# Designing a nanobody against a subtilisin inhibitor domain

The target is a subtilisin inhibitor domain-containing protein from Actinokineospora.

Target sequence: MAAEPGASFVLTTQWLNSGNTKAAILNCDPTDGSTHADPQAACDALKSVNADFDALPDTSRPCPYNYDPVVVTAKGDWYGDYVFFTREYSNQCVAIVSSNDVFGY

Starting nanobody, numbered sequentially along the chain: QVQLVESGGGLVQAGGSLRLSCAASGNIFNIFNMGWYRQTPGSQRELVATIFIDNTRYAGNTNYVDSVKGRFTISGDNAKNTVYLQMSSLKPEDTAVYYCNLLSISTLDGDIEQYWGQGTQVTVSS

Co-folded model of the target and the binder:
Amino acid sequence: MAAEPGASFVLTTQWLNSGNTKAAILNCDPTDGSTHADPQAACDALKSVNADFDALPDTSRPCPYNYDPVVVTAKGDWYGDYVFFTREYSNQCVAIVSSNDVFGY
Amino acid sequence: QVQLVESGGGLVQAGGSLRLSCAASGNIFNIFNMGWYRQTPGSQRELVATIFIDNTRYAGNTNYVDSVKGRFTISGDNAKNTVYLQMSSLKPEDTAVYYCNLLSISTLDGDIEQYWGQGTQVTVSS
Repeated sequence: MAAEPGASFVLTTQWLNSGNTKAAILNCDPTDGSTHADPQAACDALKSVNADFDALPDTSRPCPYNYDPVVVTAKGDWYGDYVFFTREYSNQCVAIVSSNDVFGY
Repeated sequence: QVQLVESGGGLVQAGGSLRLSCAASGNIFNIFNMGWYRQTPGSQRELVATIFIDNTRYAGNTNYVDSVKGRFTISGDNAKNTVYLQMSSLKPEDTAVYYCNLLSISTLDGDIEQYWGQGTQVTVSS
């Protein structure tokens, strides 16, 4: 009965050292049912690049230099189009900053 | 409930090849990906390779740790929920226990289940 959103993603972060994984649901238009920390901001960031995750701008916040590698993944539908993205980062902070906070959850 | 059965490990000479298999069975919902990790005694488990399993939109997207790129290939059979790791040009540093992994994530609330096989030993002699 709930309206189907215009976009819906499962987002993950996996720490390679432990195998530990975090996930979030990101829904756009509407954002209802999202578990992301700031769904509207993440949706706005993705709209600005038409869900091209590689094109997301960096935020300007500094990160520590520690090496605690993570792999992030996004899998979903963006207004009818299948989208898949995955990338390794040196730590979680870098993953968040480099993705305009889309992987911040 | 979900079981992962690995096979294909063993002893091989440096420069040789092995093919690992992992079949998933049981009530398998919301599969996000499958993959392989490896671990040596006293070290943390490390990613080897992952692949998406998607019955409606098979993408086949893969991820590899740098040390195996060009030598290892992960592949999948979506109809069988089975993944393979073709290992070629094996080196002694590839010696490890290899674990199959299945990541299941609810599309409604993001709840995570992670399943691991029992592991299969790969030993590469010089």

All structures and binding effects here are computed predictions, and experiments might show something different.

## CDR1, CDR2 and the target's strands

Trial 1 makes the mutation D54Q in CDR2, where the binder's Asp54 only grazes target Lys75 and Tyr82. The variant is predicted to bind far more weakly. It has no reliable pose to inspect, but the lost negative charge near Lys75 or the longer side chain could be responsible.

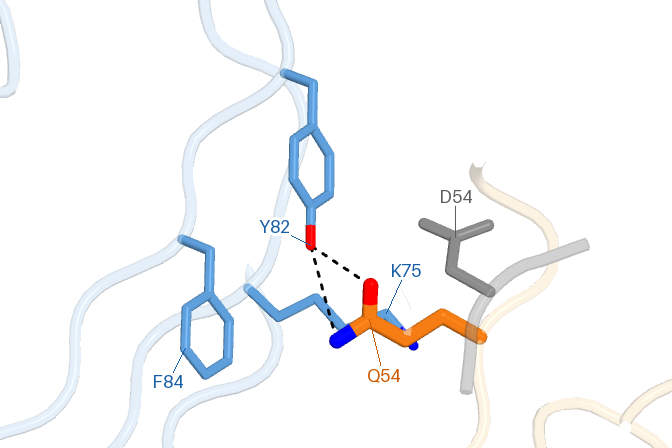
D54Q beside target Lys75, Tyr82 and Phe84, with the old side chain in gray, the new one in orange and target residues in blue. The close-ups each come from a single predicted structure, whose polar contacts are dashed; the text follows the consensus of the predictions, so the two can differ.

Trial 2 returns to the starting design with F32E, I105V and D111E. In CDR1, Phe32 rests against target Thr12 and Thr73; in CDR3, Ile105 lies on target Ala23 and Asp111 has no lasting contact. The result is a predicted gain, and this becomes the working design. Glu32 hydrogen-bonds to both threonines, whose hydroxyls may suit a carboxylate better than an aromatic ring. Val105 touches target Val10 as well as Ala23, while Glu111 stays free. Elsewhere, Thr50 bonds to target Gln14, Phe52 reaches target Val71, and Asp54 meets target Phe84. No single mutation can be given the credit.

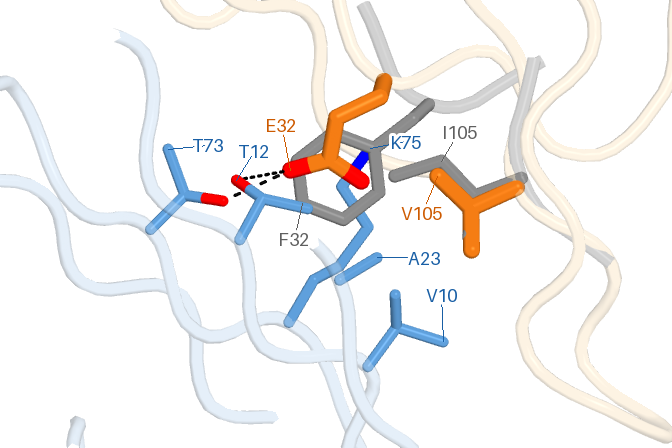
F32E and I105V with target Val10, Thr12, Ala23, Thr73 and Lys75.

Trial 3 tests D54N, with Asp54 now lying against target Tyr82 and Phe84. A large predicted loss follows. Asn54 holds no steady contact, although Phe52 picks up target Lys75. Asparagine is nearly the size of aspartate, so the two amide substitutions together suggest that the carboxylate matters here.

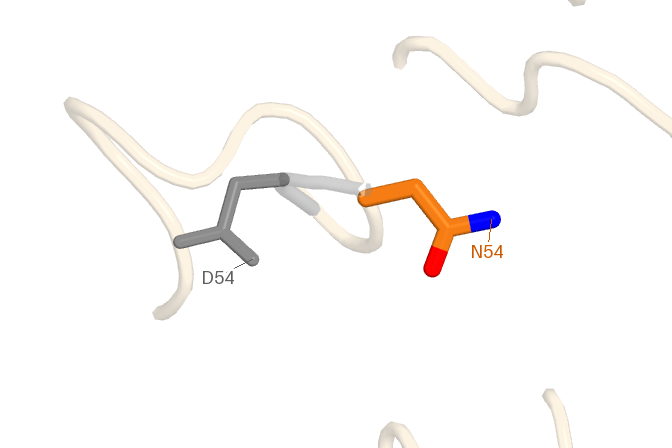
D54N, with the old binder laid onto the new pose and no target residue near enough to draw.

Trial 4 combines I53P, N55D and T107A. Ile53 makes a backbone hydrogen bond to target Lys75, Asn55 makes one to target Tyr82 and leans on it, and Thr107 brushes target Val10 and Ile25. This variant is predicted to bind more weakly. Pro53 keeps its bond, but Asp55 leaves Tyr82 and Ala107 brushes only Ile25. The contacts that Thr50, Phe52 and Asp54 gained in trial 2 disappear, while new ones form at target Leu16, Asn17 and Gly19. A reshaped CDR2 may contribute, though the three effects cannot be separated.

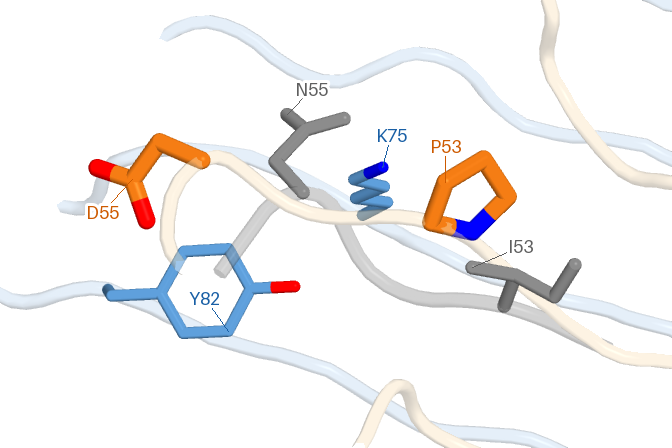
I53P and N55D with target Lys75 and Tyr82.

## CDR3 and the neighbouring loops

Trial 5 shortens a CDR3 side chain with Q114N; Gln114 has no steady partner on the target. The variant is predicted to bind more tightly and becomes the working design. Asn114 has no partner either, so the contacts do not explain the gain.

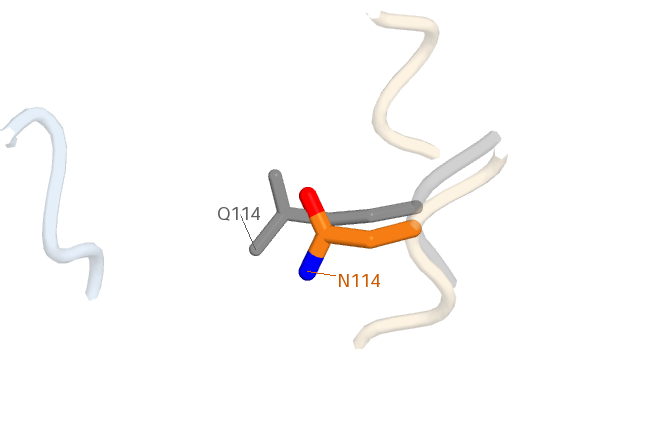
Q114N, with no target residue close enough to be shown.

Trial 6 makes T107A alone, where Thr107 lightly touches target Val10 and Ile25. The outcome is a predicted loss. Ala107 keeps both light contacts, but Asp54 loses touch with target Tyr82. The cost may therefore be indirect, through a small change in how the binder sits.

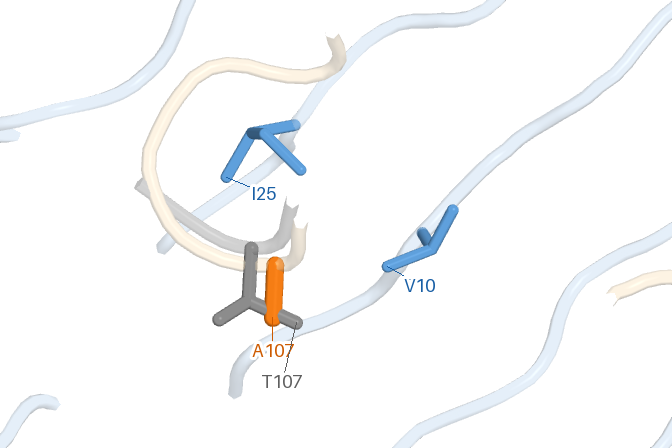
T107A with target Val10 and Ile25.

Trial 7 changes all three CDRs with N33D, I53M and D109Y. Asn33 grazes target Gln14, Ile53 has its backbone bond to target Lys75, and Asp109 skims target Ile25 and Thr35. Binding is predicted to be far weaker. No dependable pose emerges, leaving no contacts from which to assign blame.

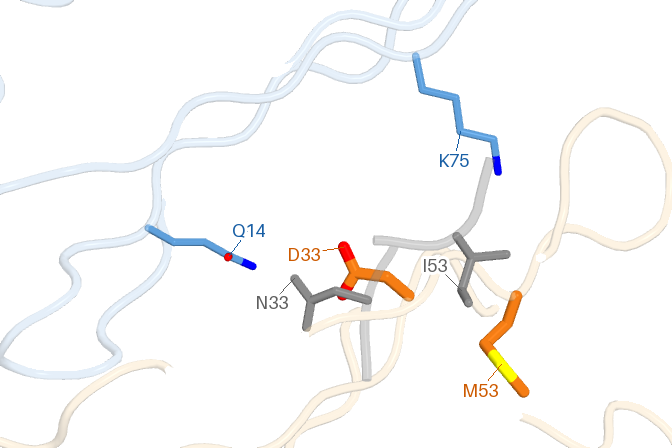
N33D and I53M with target Gln14 and Lys75.

Trial 8 pairs I53P with I112F. Ile53 bonds through its backbone to target Lys75, and Ile112 lies across target Thr21, Lys22 and Ala23. The predicted loss is large. Both new residues keep those contacts, but the binder shifts, gaining contacts at target Asn17, Gly19 and Thr21. Meanwhile Glu32 loses both threonine bonds and Ile31 loses its backbone bond to target Lys75. The bulky ring, the rigid proline or both may be displacing CDR1.

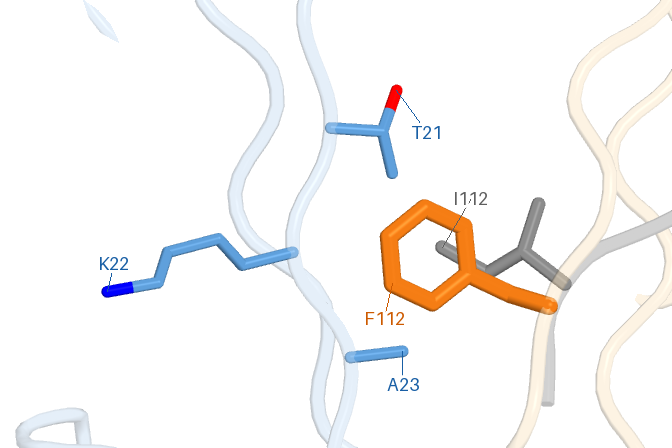
I112F with target Thr21, Lys22 and Ala23.

## Around target Thr73, Lys75 and Tyr82

Trial 9 introduces E32I, N55V and I112L. Glu32 bonds to target Thr12 and Thr73, Asn55 engages target Tyr82, and Ile112 spans target Thr21 to Ala23. The variant is predicted to bind far more weakly. Ile32 touches Thr12 without hydrogen bonds, Val55 leaves Tyr82, and Leu112 misses Lys22. Tyr37 replaces Thr50 as a bonding partner of target Gln14. Contacts thin out in all three CDRs, and the costs may add up.

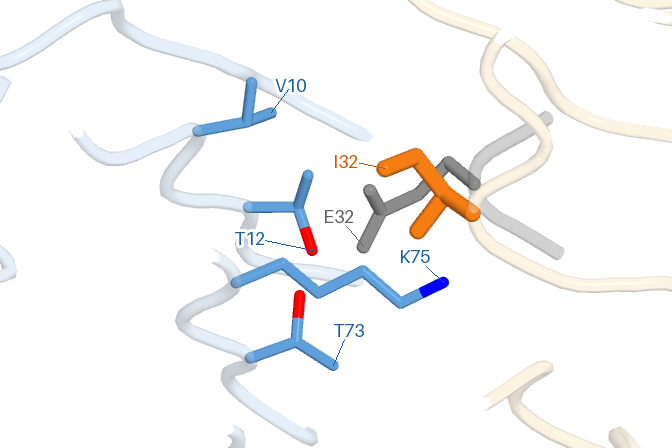
E32I with target Val10, Thr12, Thr73 and Lys75.

Trial 10 makes F52Q and Y58F in CDR2. Phe52 sits on target Val71 and Thr73, while Tyr58 has no lasting contact. This brings a predicted gain, and both mutations enter the working design. Gln52 hydrogen-bonds to target Lys75 and lies against target Phe84; Phe58 remains free. Glu32 adds a backbone bond to target Lys75, Asn33 bonds to target Gln14, and Ala59 meets target Phe84, while hydrogen bonds from binder Ile31, Thr50 and Asn55 are lost. Glutamine plausibly suits this mixed surface, offering an amide to the lysine and methylenes to the ring, but Y58F may also contribute.

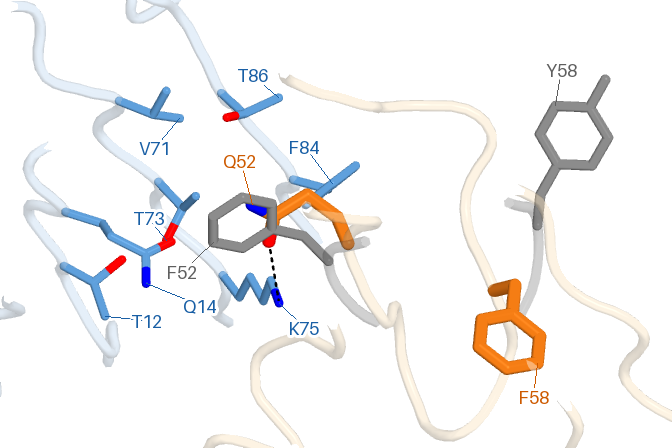
F52Q and Y58F with target residues including Val71, Thr73, Lys75 and Phe84.

## CDR3 along target Val10 and Thr21

Trial 11 combines T56K, S104F and T107A. Thr56 and Ser104 have no steady contacts, and Thr107 now rests on target Val10. Predicted binding is about the same, so the working design stays. Lys56 and Phe104 find no partner, which may be why such different side chains are tolerated. Ala107 only brushes target Val10 and Ile25.

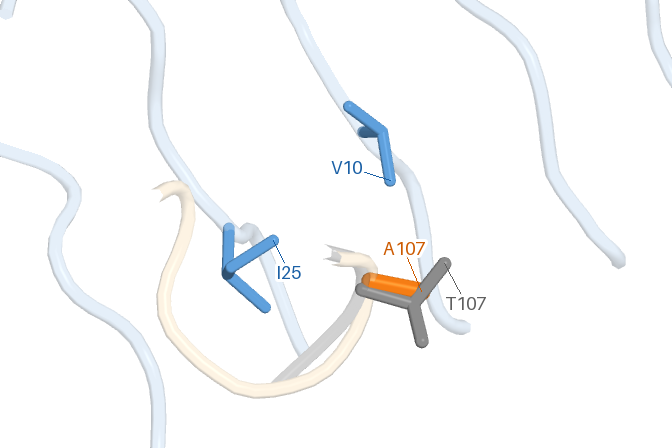
T107A beside target Val10 and Ile25.

Trial 12 pairs L103M with T107A, where Leu103 lies on target Thr21 and Thr107 on target Val10. There is essentially no predicted change, and neither mutation is kept. Met103 preserves the Thr21 contact, suggesting that another flexible, nonpolar side chain can serve. Ala107 again makes only light contact.

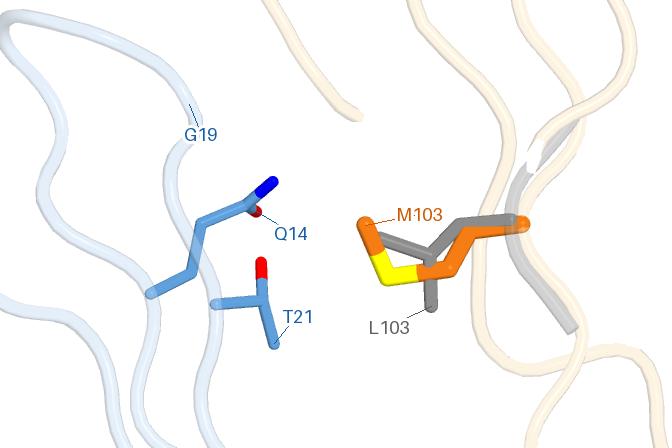
L103M with target Gln14, Gly19 and Thr21.

Trial 13 makes S104F, T107A and E113Y. Of the old residues, only Thr107 has a steady contact, with target Val10. The variant is predicted to bind more weakly. Neither new ring engages the target, and Ala107 only grazes it. Gln52 loses target Phe84, and Leu103 loses target Thr21. The other two mutations were tolerated in trial 11, so suspicion falls on E113Y, although it is not tested alone.

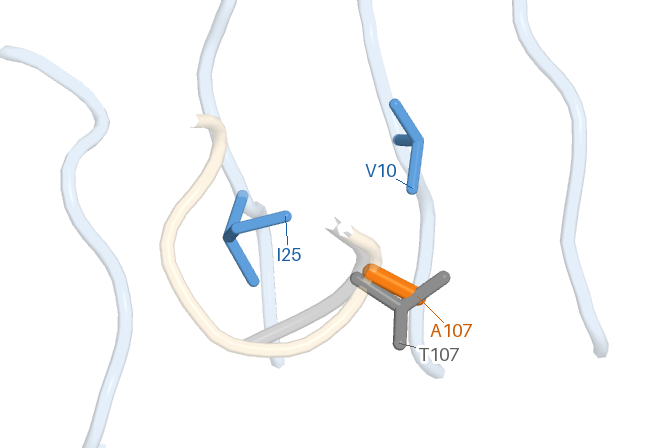
T107A near target Val10 and Ile25.

Trial 14 tests T56K and T107A, replacing the uninvolved Thr56 and the Thr107 that rests on target Val10. Predicted binding is little changed, and the working design stands. Lys56 stays free, Ala107 skims target Val10 and Ile25, and Val105 regains target Ala23. Comparison with trial 11 suggests that S104F matters little. The cost of T107A in trial 6 seems to depend on the surrounding sequence.

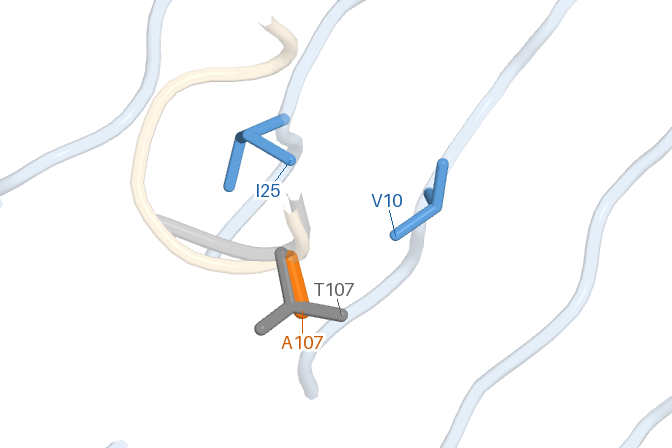
T107A shown with target Val10 and Ile25.

Trial 15 introduces L103K, T107L and I112E. Leu103 touches target Thr21, Thr107 touches target Val10, and Ile112 covers target Thr21 to Ala23. The result is a large predicted loss, with no trustworthy pose. A likely reason is that two nonpolar contact residues become charged, and charges are costly to remove from water, even with target Lys22 near Glu112. T107L could share the blame.

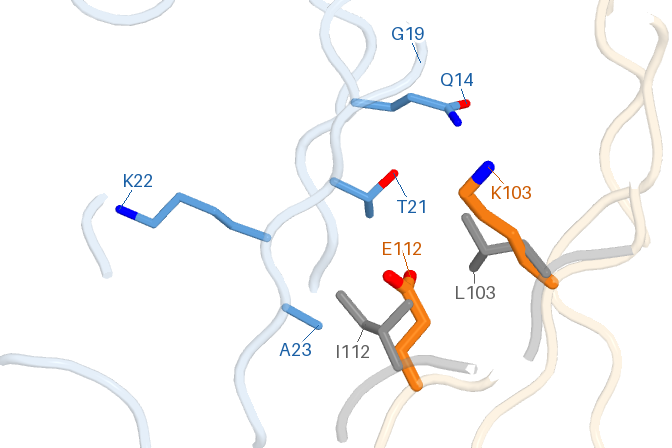
I112E and L103K laid onto the earlier design's pose, with target Gln14, Gly19, Thr21, Lys22 and Ala23.

## CDR1 at target Lys75, and the tip of CDR3

Trial 16 combines E32V, L108T and D109T. Glu32 bonds to target Thr12 and Thr73 and holds target Lys75 through a salt bridge and a backbone bond. Leu108 grazes target Ile25 and Gly33, and Asp109 grazes target Ile25 and Thr35. The variant is predicted to bind about as tightly and is not carried forward. Val32 retains the Thr12 contact and the backbone bond, and both new threonines remain peripheral. Ile31 regains its bond to target Lys75, Val105 meets target Ala23, Gln52 moves from target Phe84 to Thr86, and Asn61 leaves target Phe84. The glutamate's side-chain bonds thus appear replaceable, perhaps because other contacts compensate.

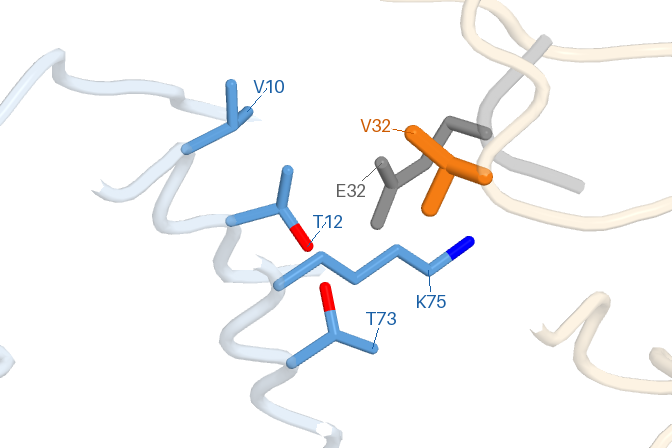
E32V with target Val10, Thr12, Thr73 and Lys75.

Trial 17 makes E32K and G110S. Glu32 engages target Thr12, Thr73 and Lys75, while Gly110 lightly touches target Ala23 and Ile25. The variant is predicted to bind far more weakly and cannot be placed reliably. Since valine was tolerated at position 32, repulsion between Lys32 and target Lys75 is a likelier cause than the missing salt bridge alone. Replacing glycine may also strain CDR3.

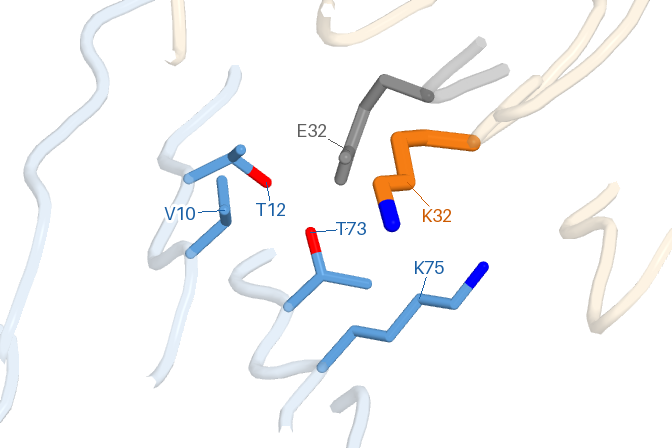
E32K with target Val10, Thr12, Thr73 and Lys75.

## The interface as a whole

The best design is the working design from trial 10, carrying F32E, F52Q, Y58F, I105V, D111E and Q114N. It is predicted to bind far more tightly than the start, with a confidently modelled interface.

Final sequence: QVQLVESGGGLVQAGGSLRLSCAASGNIFNIENMGWYRQTPGSQRELVATIQIDNTRFAGNTNYVDSVKGRFTISGDNAKNTVYLQMSSLKPEDTAVYYCNLLSVSTLDGEIENYWGQGTQVTVSS

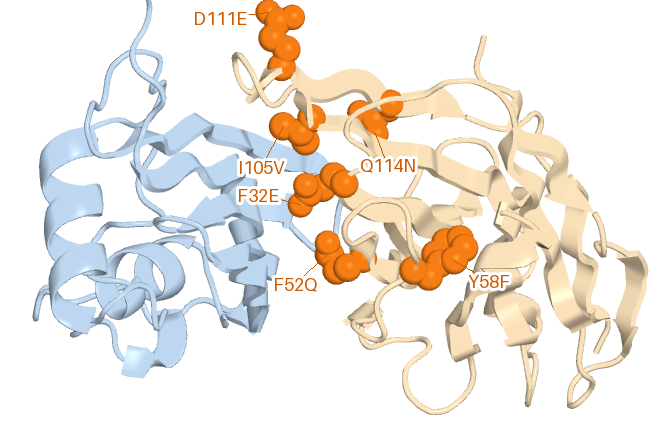
The final complex, with the target in pale blue, the binder in pale orange and side chains that differ from the start as orange spheres.

The predictions favor polar and acidic binder residues around target Lys75, Tyr82 and Phe84. Asp54 has the clearest support, since neither amide replaces it. Glu32 and Gln52 both engage Lys75, although each arrived with other mutations, and valine can serve at position 32 in at least one combination. The backbone of Ile53 also holds Lys75, and Asn33 bonds to target Gln14.

Along target Val10 and Thr21 to Ala23, the predictions favor uncharged side chains of moderate size: leucine or methionine at binder position 103, valine at 105, threonine at 107 and isoleucine at 112. Asparagine is preferred to glutamine at 114 for no evident structural reason. The framework adds contacts through Tyr37, Leu47, Asn61, Asn63 and Asp66, whose preferences remain untested.

The predictions argue against neutralizing Asp54. With less certainty, because these mutations came in combinations, they also disfavor lysine at binder position 32, proline at 53, charges at 103 and 112, and aromatic rings at 112 and 113.